# Side-chain substitutions in an antibody Fv against a Bradyrhizobium Panacea domain protein

The target was the antitoxin SocA-like Panacea domain-containing protein from Bradyrhizobium.

Target sequence, possibly one domain of the protein: MVFVIEAKMNIQDACDYIIVRLTEDGGFLNVLKLHKLLYYCQAWSLAFGRGPLFPQNSFQAWVHGPLSRAVYDRFVQTKAMYSSVGLPDVRQGFDPMGLTEADRAFINSVLEVYAPLSGDQLEEMTHREEPWIEARAGVSASSATWVSSLKQRSIA

Starting heavy chain (HC) and light chain (LC) variable domains, each numbered sequentially: VH: QVQLQQPGAELVRPGASVKLSCKASGYTSSYSRFNWFKQRPDQGLEWIGRISIYFGSAHYNQKFKDKAILTVDRSSSTAYMQLSSLTSEDSAVYYCTRETYDKEINFWIMYWGQGTSVTVSS VL: DVVMTQTPLSLPVSLGDQASISCRSSQTLLDNNGDTNLHWYLQKPGQSPKLLIYKVSNRASGVPDRFSGSGSGTDFTLKISRVEAEDLGVYFCSQNLQISTTFGGGTKLEIK

The predicted pose of the binder on its target:
């Protein structure tokens, strides 16, 4: 009998794991890219039939592509979308080895594919994909509607 | 207090390999990584490379890419450096360091071993 | 790689003198967080290097206040206001802006 383990984790643990893995040796990561990498972790977990990786979280269709509200709220007081994130931003006491081996392997697989791309490249990719396009359907492009579009739809 | 233990000396023949060890003891309060440095008499310090204790990934100075291999044993908190194809130019003191990240000052605090003196002689 | 150039190579002094050591980097050491990644170490004979100053001007724990660091851009200076016998040894500047860590060639502080 094959035992299948669903991947489930707190999005803040994945957030901190990605920050440590990509920046501990001086690598660059900004808030925009962090959101996109988290989105692709969720998207691929769903695509592989493993269910949502972050079952308590959904991603919203913002102008800048899919974003997590929980991660946005975590950084909004201190960071802009293009602000860098690094080890100072990791929650106190976070240990990357506190994630299961399976969860680390899954996140690492996503990072191998998407981490070489910039946040802007990843944003542009999400703009061409149906989850974001459909969540944005009916949103006016006028400047008056940009603020409301930040809160209109969940996409994953 | 973090303490690093390195063997004091190694005497090796030209053409051989040597594997240097660096055992860390004491507690860690944050993220850690190991570095290795080479120092010949009357010379500066040369960075050889760094290895992550968590991920096992290593980064090398291009000068040492074909000379050194870094590994780590997380369970024993021991870093290793293997030096191959030894020549007299490899005779030096080799320091290991363990860096621990201090979030409040955004700085990697570096703890130094006492060094291993490697002598390559026939 | 970032090249670090120190001057002078040797600095003979009398005890109580002020000493000044210069370090130049081949490129800016400023990172995206606004920190300048220039550090100073002292290595006494038979000992491993010990950190004196981090990020240009911050004294490491236990370092006397007669040591001070300054500089910006690519030019940096370590000063010792009153040299004591325990200050003798080789001083190195270093950078760790990116993955690589490089040191200057060293400045030997010695008694005339």
């Amino acid at each position: 009998m094959v035992f299948v383990i669903e991947a489930k984790m707190n999005i803040q643990d994945a957030c901190d794991y990605i920050i440590v893995r990509l920046t501990e040796d001086g690598g660059f990561l900004n808030v925009l890219k962090l959101h996109k990498l988290l989105y692709y972790c969720q998207a691929w977990s769903l695509a592989f039939g493993r269910g949502p990786l972050f079952p308590q979280n959904s991603f919203q269709a913002w102008v800048h592509g899919p974003l997590s509200r929980a991660v946005y709220d975590r950084f909004v007081q201190t960071k802009a979308m293009y602000s860098s994130v690094g080890l100072p931003d990791v929650r106190q006491g976070f240990d990357p080895m506190g994630l299961t081996e399976a969860d680390r392997a899954f996140i690492n697989s996503v990072l191998e594919v998407y981490a070489p791309l910039s946040g802007d490249q990843l944003e542009e990719m999400t703009h061409r994909e149906e989850p974001w396009i459909e969540a944005r359907a009916g949103v006016s492009a006028s400047s008056a509607t940009w603020v409301s579009s930040l809160k209109q739809r969940s996409i994953a | 207090q973090v303490q690093l233990q390195q063997p004091g000396a190694e005497l090796v023949r030209p053409g051989a390999s040597v594997k240097l060890s660096c055992k860390a003891s004491g507690y860690t309060s944050s993220y850690s990584r190991f570095n290795w440095f080479k120092q010949r008499p009357d010379q500066g310090l040369e960075w050889i490379g760094r290895i992550s204790i968590y991920f096992g990934s290593a980064h090398y100075n291009q000068k040492f890419k074909d000379k050194a291999i870094l590994t780590v044993d997380r369970s024993s908190s021991t870093a290793y450096m293997q030096l191959s194809s030894l020549t007299s130019e490899d005779s030096a003191v080799y320091y290991c360091t363990r860096e621990t990240y201090d979030k409040e000052i955004n700085f990697w605090i570096m703890y130094w071993g006492q060094g291993t003196s490697v002598t390559v002689s026939s | 790689d970032v090249v670090m150039t120190q001057t002078p190579l040797s600095l003979p002094v009398s005890l109580g003198d002020q000493a000044s050591i210069s370090c130049r980097s081949s490129q800016t050491l400023l990172d995206n967080n606004g920190d300048t990644n220039l550090h100073w170490y002292l290595q006494k004979p038979g000992q491993s290097p010990k950190l004196l100053i981090y990020k240009v001007s911050n004294r490491a724990s236990g370092v006397p206040d007669r040591f001070s660091g300054s500089g910006s851009g690519t030019d940096f200076t370590l000063k010792i206001s009153r040299v004591e016998a325990e200050d003798l040894g080789v001083y190195f500047c270093s950078q760790n802006l990116q993955i690589s860590t490089t040191f200057g060639g060293g400045t030997k502080l010695e008694i005339k």

Every structure and outcome described here was computed rather than measured, so all statements about binding are predictions.

## 1. HC Tyr101Trp

HC Tyr101Trp, in CDR-H3, ranked far worse than the starting design. The tyrosine had rested against target Leu87 and Pro88, whereas the tryptophan variant could not be placed reliably on the target. The larger indole may not have fitted the space beside these nonpolar residues. The starting design was kept.

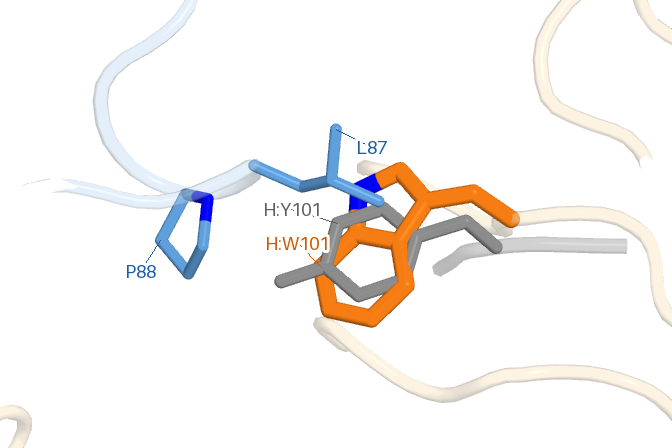
HC Tyr101Trp, with the old side chain in gray, the new one in orange, and target Leu87 and Pro88 in blue. In every panel, a dashed line is a polar contact in that particular model; the text counts only contacts that most of the models share.

## 2. LC Asn33Phe

LC Asn33Phe, in CDR-L1, outperformed the starting design in silico. Asparagine had formed a hydrogen bond with target Ser84; phenylalanine instead lay across target Val85, Gly86 and Pro88, while HC Tyr101 lost contact with that proline. Covering this patch with a flat, nonpolar ring was probably worth more than a hydrogen bond for which water could compete. This variant became the best design so far.

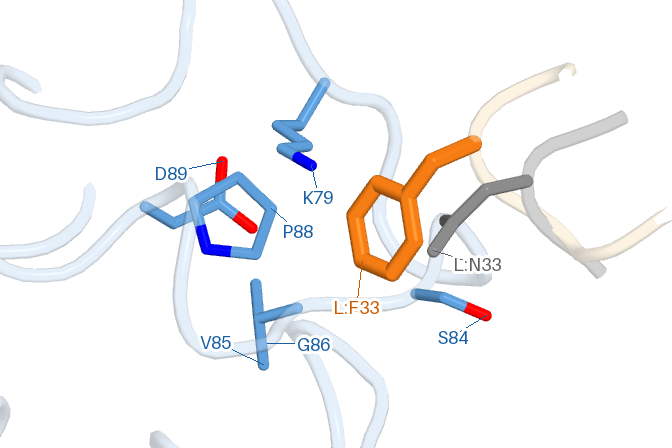
LC Asn33Phe with target residues including Ser84, Val85, Gly86 and Pro88.

## 3. HC Ser52Tyr and HC His59Ile

Together, HC Ser52Tyr and HC His59Ile in CDR-H2 produced a large predicted loss. HC Ser52 had hydrogen-bonded to target Glu24, and HC His59 to target Asp25, but the variant had no dependable binding geometry. Tyrosine may have crowded this acidic patch, and an isoleucine side chain cannot form hydrogen bonds. Their effects could not be separated, and neither was kept.

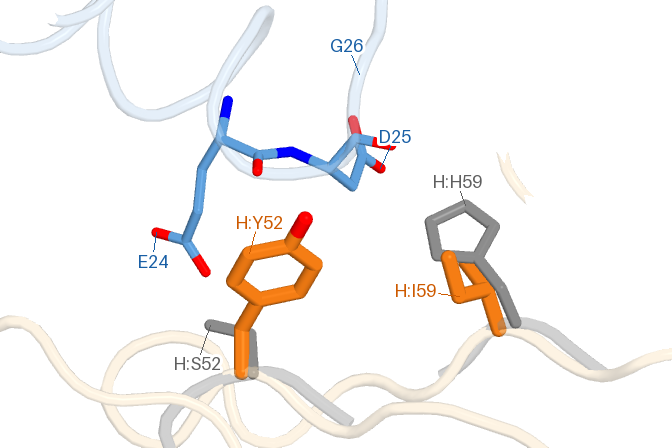
HC Ser52Tyr and HC His59Ile, overlaid on the earlier design's pose, with target Glu24, Asp25 and Gly26.

## 4. HC Lys103Arg

HC Lys103Arg, in CDR-H3, brought a predicted gain. Lysine had touched target Pro88 and hydrogen-bonded to its backbone. Arginine bonded to the backbones of target Pro88 and Val90 and leaned against Gln92. Its broad guanidinium group can bridge neighboring carbonyls, a plausible advantage over lysine.

Contacts also shifted around target Glu24: HC Arg50 gained a salt bridge and a backbone hydrogen bond, HC Arg33 lost its backbone bond, and HC Ser52 exchanged hydrogen bonding for packing. The substitution was carried forward with LC Asn33Phe.

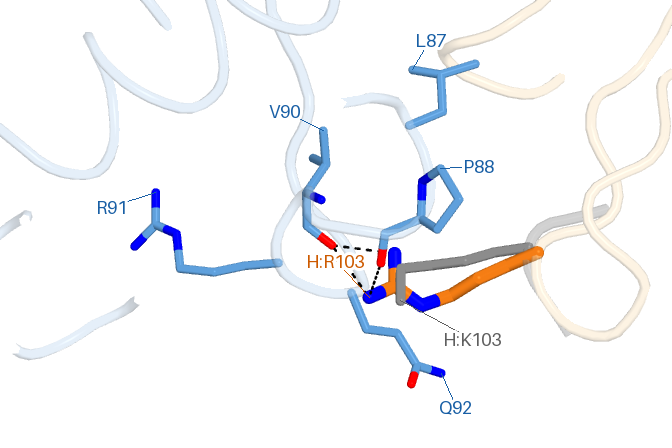
HC Lys103Arg with target Leu87, Pro88, Val90, Arg91 and Gln92.

## 5. HC Ile105Thr

HC Ile105Thr left the ranking essentially unchanged and was not adopted. Neither side chain at this CDR-H3 position engaged the target consistently, which may be why a smaller, more polar residue made little difference.

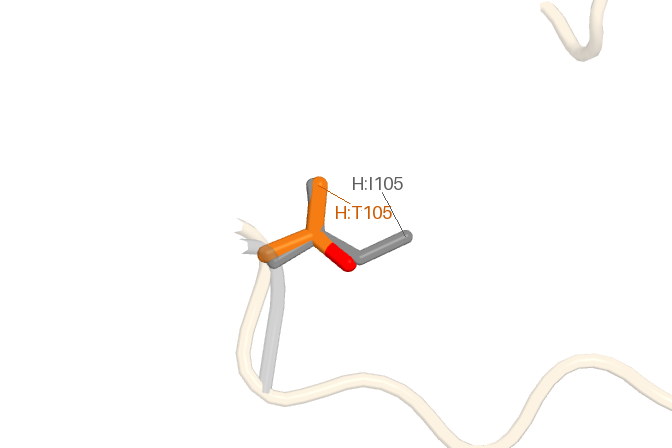
HC Ile105Thr, with no target residue near enough to show.

## 6. LC Asp35Asn

With LC Asp35Asn, in CDR-L1, the variant ranked about level with the best design so far. The substitution removed a negative charge at a position that lacked lasting target contact before and after. LC Phe33 lost its contact with target Pro88, at no evident cost. Aspartate was retained.

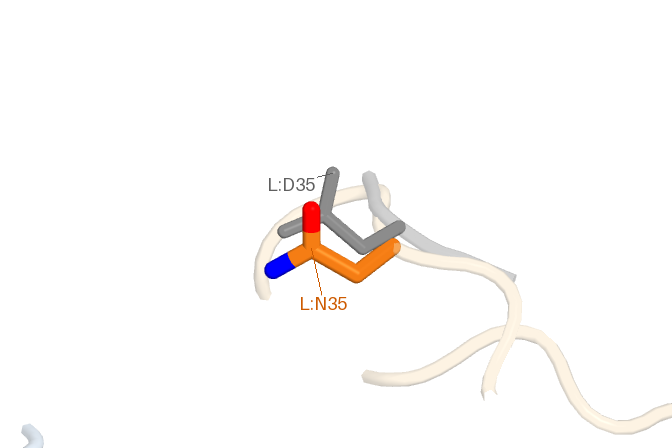
LC Asp35Asn, with no target residue within drawing range.

## 7. HC Ser57Thr

HC Ser57Thr, in CDR-H2, gave neither a predicted gain nor a loss. Serine had grazed target Arg21, Glu24 and Asp25, while threonine brushed only Arg21, and LC Phe33 again lost contact with target Pro88. An extra methyl group seemed to matter little at this edge of the interface, and the variant was set aside.

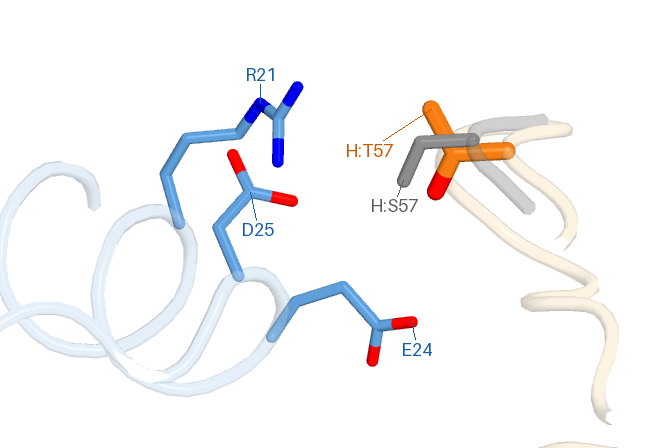
HC Ser57Thr beside target Arg21, Glu24 and Asp25.

## 8. HC Tyr31Leu and HC Ser57Thr

Pairing HC Tyr31Leu in CDR-H1 with HC Ser57Thr gave a variant that ranked better. Tyrosine had contacted target Val20 and hydrogen-bonded to the backbone of Phe94. Leucine gave up that bond and nestled against target Val20 and Pro96. HC Thr57, like the serine, only skimmed target Arg21, Glu24 and Asp25. Elsewhere, HC Tyr54 gained contact with target Pro96, and LC Asn32 lost its packing and hydrogen bond with target Ser84.

Because HC Ser57Thr alone had been neutral in the same design, leucine was the likelier source of the gain, perhaps by fitting this hydrophobic patch more closely. Both substitutions were carried forward.

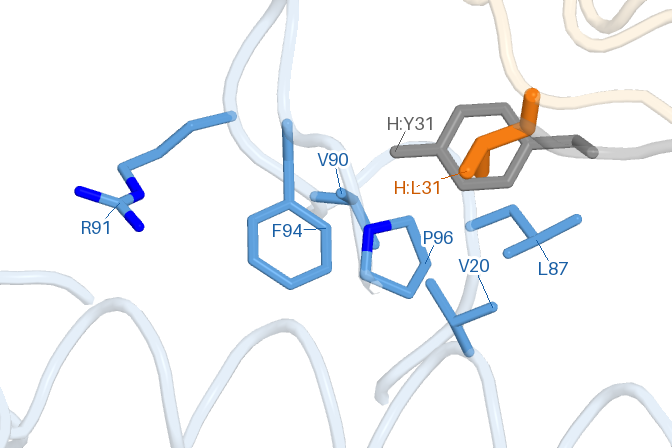
HC Tyr31Leu with target residues including Val20, Phe94 and Pro96.

## 9. HC Ala58Thr

HC Ala58Thr underperformed in silico and was dropped. Neither residue at this CDR-H2 position held a contact with the target, so the contacts did not explain the loss. A branched side chain might have disturbed the adjacent HC His59.

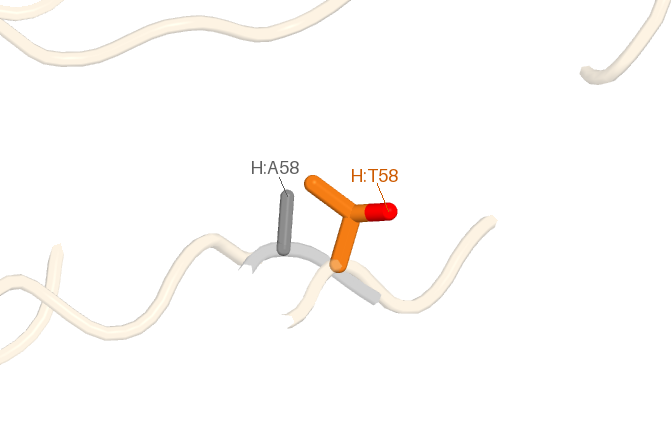
HC Ala58Thr, with the target too distant to draw.

## 10. HC Asn106Gln and LC Asp35Asn

The combination of HC Asn106Gln and LC Asp35Asn roughly tied with the best design so far. In CDR-H3, glutamine preserved asparagine's contact with target Pro88, suggesting room for a longer amide. LC residue 35 still had no stable target contact, although LC Asn32 regained its hydrogen bond to target Ser84. Neither substitution was adopted.

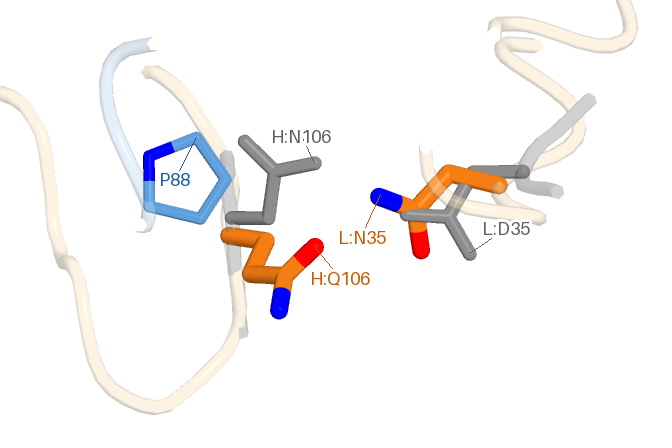
HC Asn106Gln and LC Asp35Asn, with target Pro88.

## 11. HC Tyr54Phe and LC Ser100Pro

HC Tyr54Phe in CDR-H2, combined with LC Ser100Pro in CDR-L3, ranked worse. Phenylalanine kept the tyrosine's contacts with target Pro96 and Met97 and also reached Arg104, while HC Ser30 gained a hydrogen bond to target Asp95. LC residue 100 had no persistent target contact in either form.

The added contacts therefore did not account for the result. Losing the hydroxyl or constraining the loop with proline could have been responsible, and both substitutions were discarded.

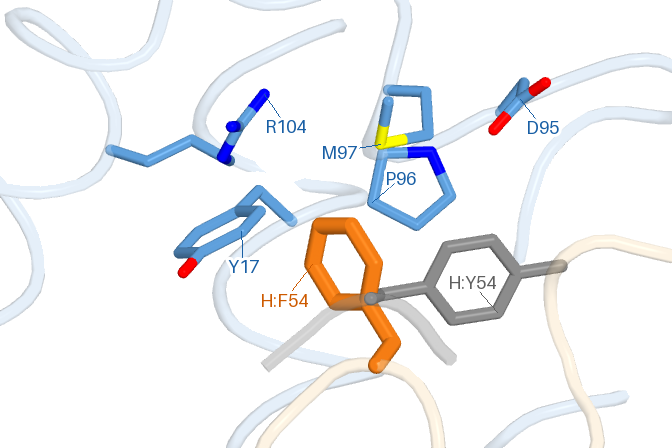
HC Tyr54Phe with target Tyr17, Asp95, Pro96, Met97 and Arg104.

## 12. HC Thr28Leu

HC Thr28Leu, in CDR-H1, led to a predicted loss and was not kept. Neither side chain settled against the target, but HC His59 lost its hydrogen bond to target Asp25. That indirect change may have contributed, with leucine supplying no packing in return.

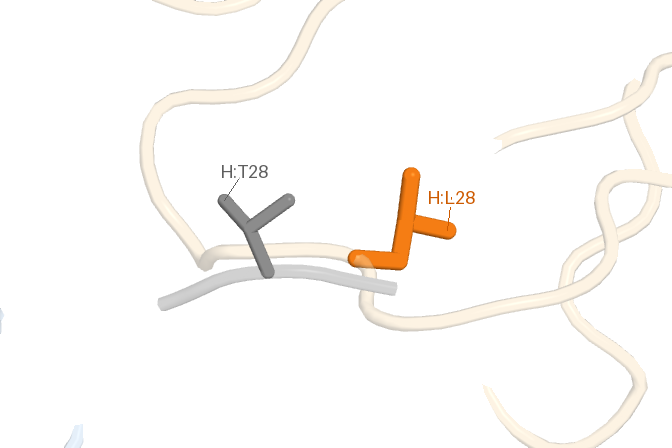
HC Thr28Leu, with the earlier binder overlaid on the new pose and no target residue close enough to show.

## 13. HC Ile53Val

The HC Ile53Val variant ranked worse, so isoleucine stayed. This CDR-H2 position made no sustained target contact with either residue. HC Ser52 gained a hydrogen bond to target Glu24, while LC Phe33 lost contact with target Ser84. These shifts offered no clear explanation, though isoleucine might have helped support the loop.

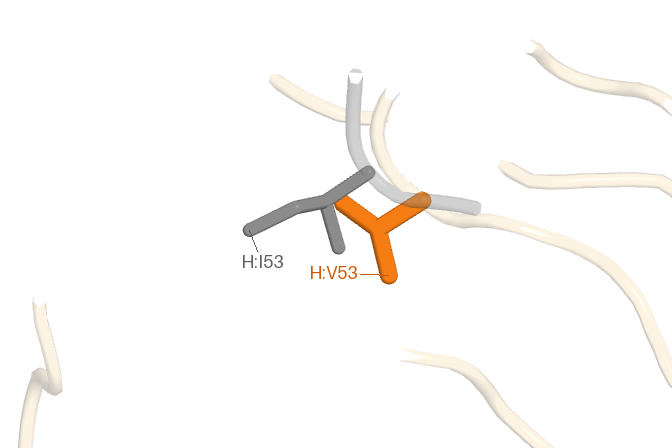
HC Ile53Val, with no target residue nearby to draw.

## 14. LC Asp35Asn

LC Asp35Asn, now tried alone in the design carrying HC Leu31 and HC Thr57, underperformed in silico. The position again had no regular target contact, and a new hydrogen bond from HC Ser52 to target Glu24 did not explain the loss. The same substitution had appeared in neutral variants 6 and 10, so its effect may have depended on the surrounding sequence. It was left out.

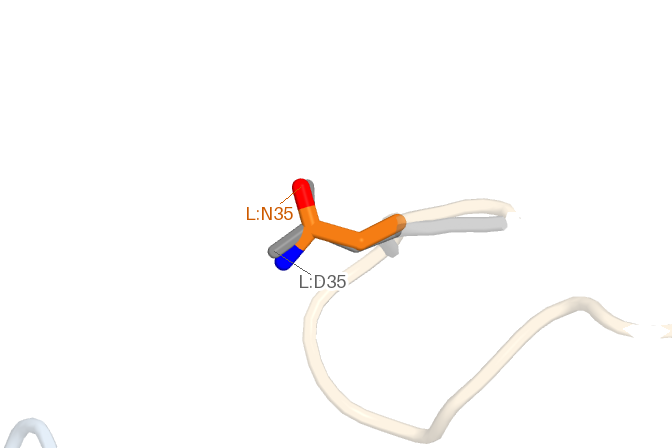
LC Asp35Asn, with no target residue close enough to appear.

## 15. HC Ser29Ile

HC Ser29Ile, in CDR-H1, ranked worse than the best design so far. Serine had made glancing contact with target Phe94, which isoleucine did not maintain. So faint a contact was a weak explanation, and the bulkier residue may instead have altered the loop's shape. Serine was retained.

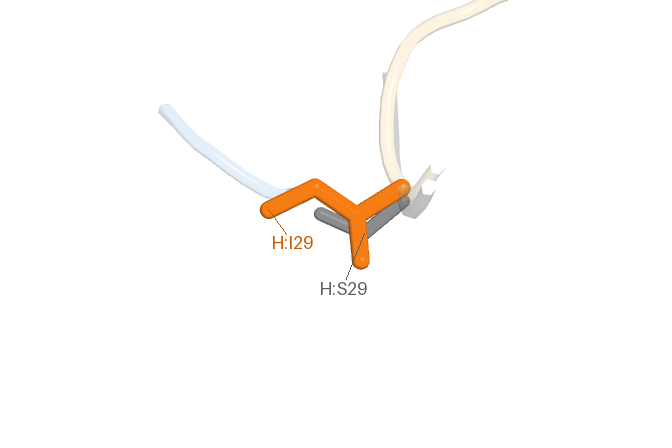
HC Ser29Ile, with no target residue in drawing range.

## 16. HC Ser52Gly

HC Ser52Gly resulted in a predicted loss and was rejected. Serine had sat against target Glu24, and glycine, lacking a side chain, lost that contact and may have loosened CDR-H2. A preference for a small side chain here would also fit variant 3, although tyrosine was never tested alone.

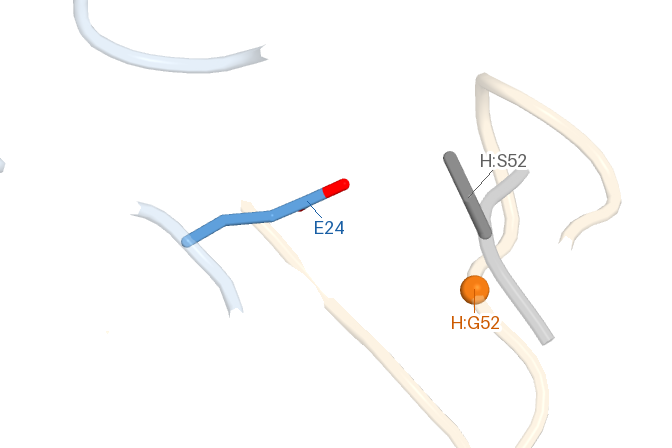
HC Ser52Gly next to target Glu24.

## 17. HC Asn106Gln and HC Trp108Asn

With HC Asn106Gln and HC Trp108Asn, both in CDR-H3, the variant ranked far worse. Glutamine still touched target Pro88, but asparagine lost the tryptophan's contact with target Leu87. HC Leu31 and HC Tyr54 also lost contact with target Pro96, while HC Arg33 gained packing and a salt bridge with target Glu24.

Glutamine had been tolerated in variant 10, making removal of the large aromatic ring the likelier cause, although neither substitution was tested alone. Neither was kept.

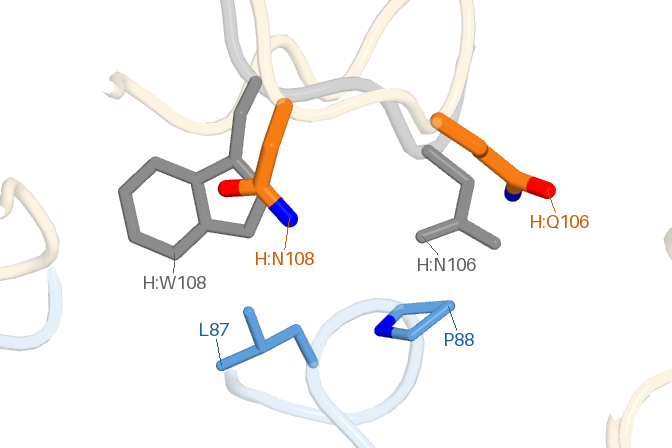
HC Asn106Gln and HC Trp108Asn with target Leu87 and Pro88.

## The final design

Variant 8 was the best overall. Carrying HC Tyr31Leu, HC Ser57Thr, HC Lys103Arg and LC Asn33Phe, it ranked far better than the starting design, and its interface was predicted with confidence.

Final sequence: VH: QVQLQQPGAELVRPGASVKLSCKASGYTSSLSRFNWFKQRPDQGLEWIGRISIYFGTAHYNQKFKDKAILTVDRSSSTAYMQLSSLTSEDSAVYYCTRETYDREINFWIMYWGQGTSVTVSS VL: DVVMTQTPLSLPVSLGDQASISCRSSQTLLDNFGDTNLHWYLQKPGQSPKLLIYKVSNRASGVPDRFSGSGSGTDFTLKISRVEAEDLGVYFCSQNLQISTTFGGGTKLEIK

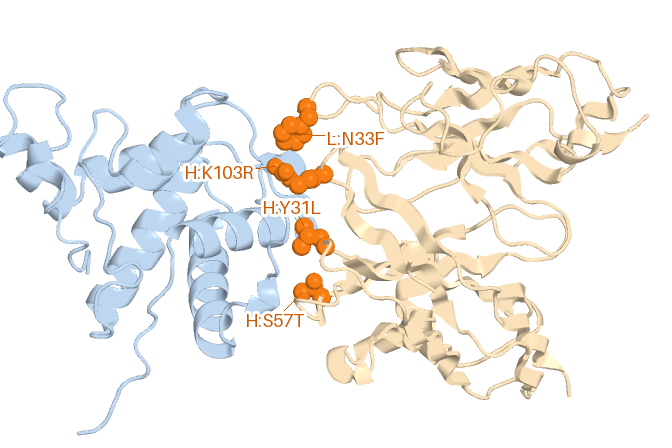
The final complex, with the target in pale blue, the binder in pale orange and side chains that differ from the start as orange spheres.

## What the predictions favored against this target

The predictions favored well-fitted nonpolar side chains on the target's hydrophobic patches. LC Phe33 covered target Ser84, Val85, Gly86 and Pro88, while HC Tyr101 and HC Trp108 met target Leu87. HC Leu31 lay against target Val20 and Pro96, and HC Tyr54 against target Pro96 and Met97. HC Phe55, never varied, spanned target Tyr17, Val20, Arg21 and Glu24.

Backbone carbonyls and acidic residues were matched by hydrogen-bond donors. HC Arg103 reached the backbone of target Pro88 and Val90. HC Arg50 and HC His59 engaged the acidic pair of target Glu24 and Asp25, with a small serine alongside at HC position 52, and framework HC Arg74 paired with target Asp95.

The computed outcomes argued against tryptophan at HC position 101, glycine at HC position 52 and, less directly, stripping the ring from HC position 108 or placing bulky, nonpolar groups against the acidic pair. Substitutions with little or no target contact never helped on their own, and those at HC positions 28, 29, 53 and 58 brought predicted losses.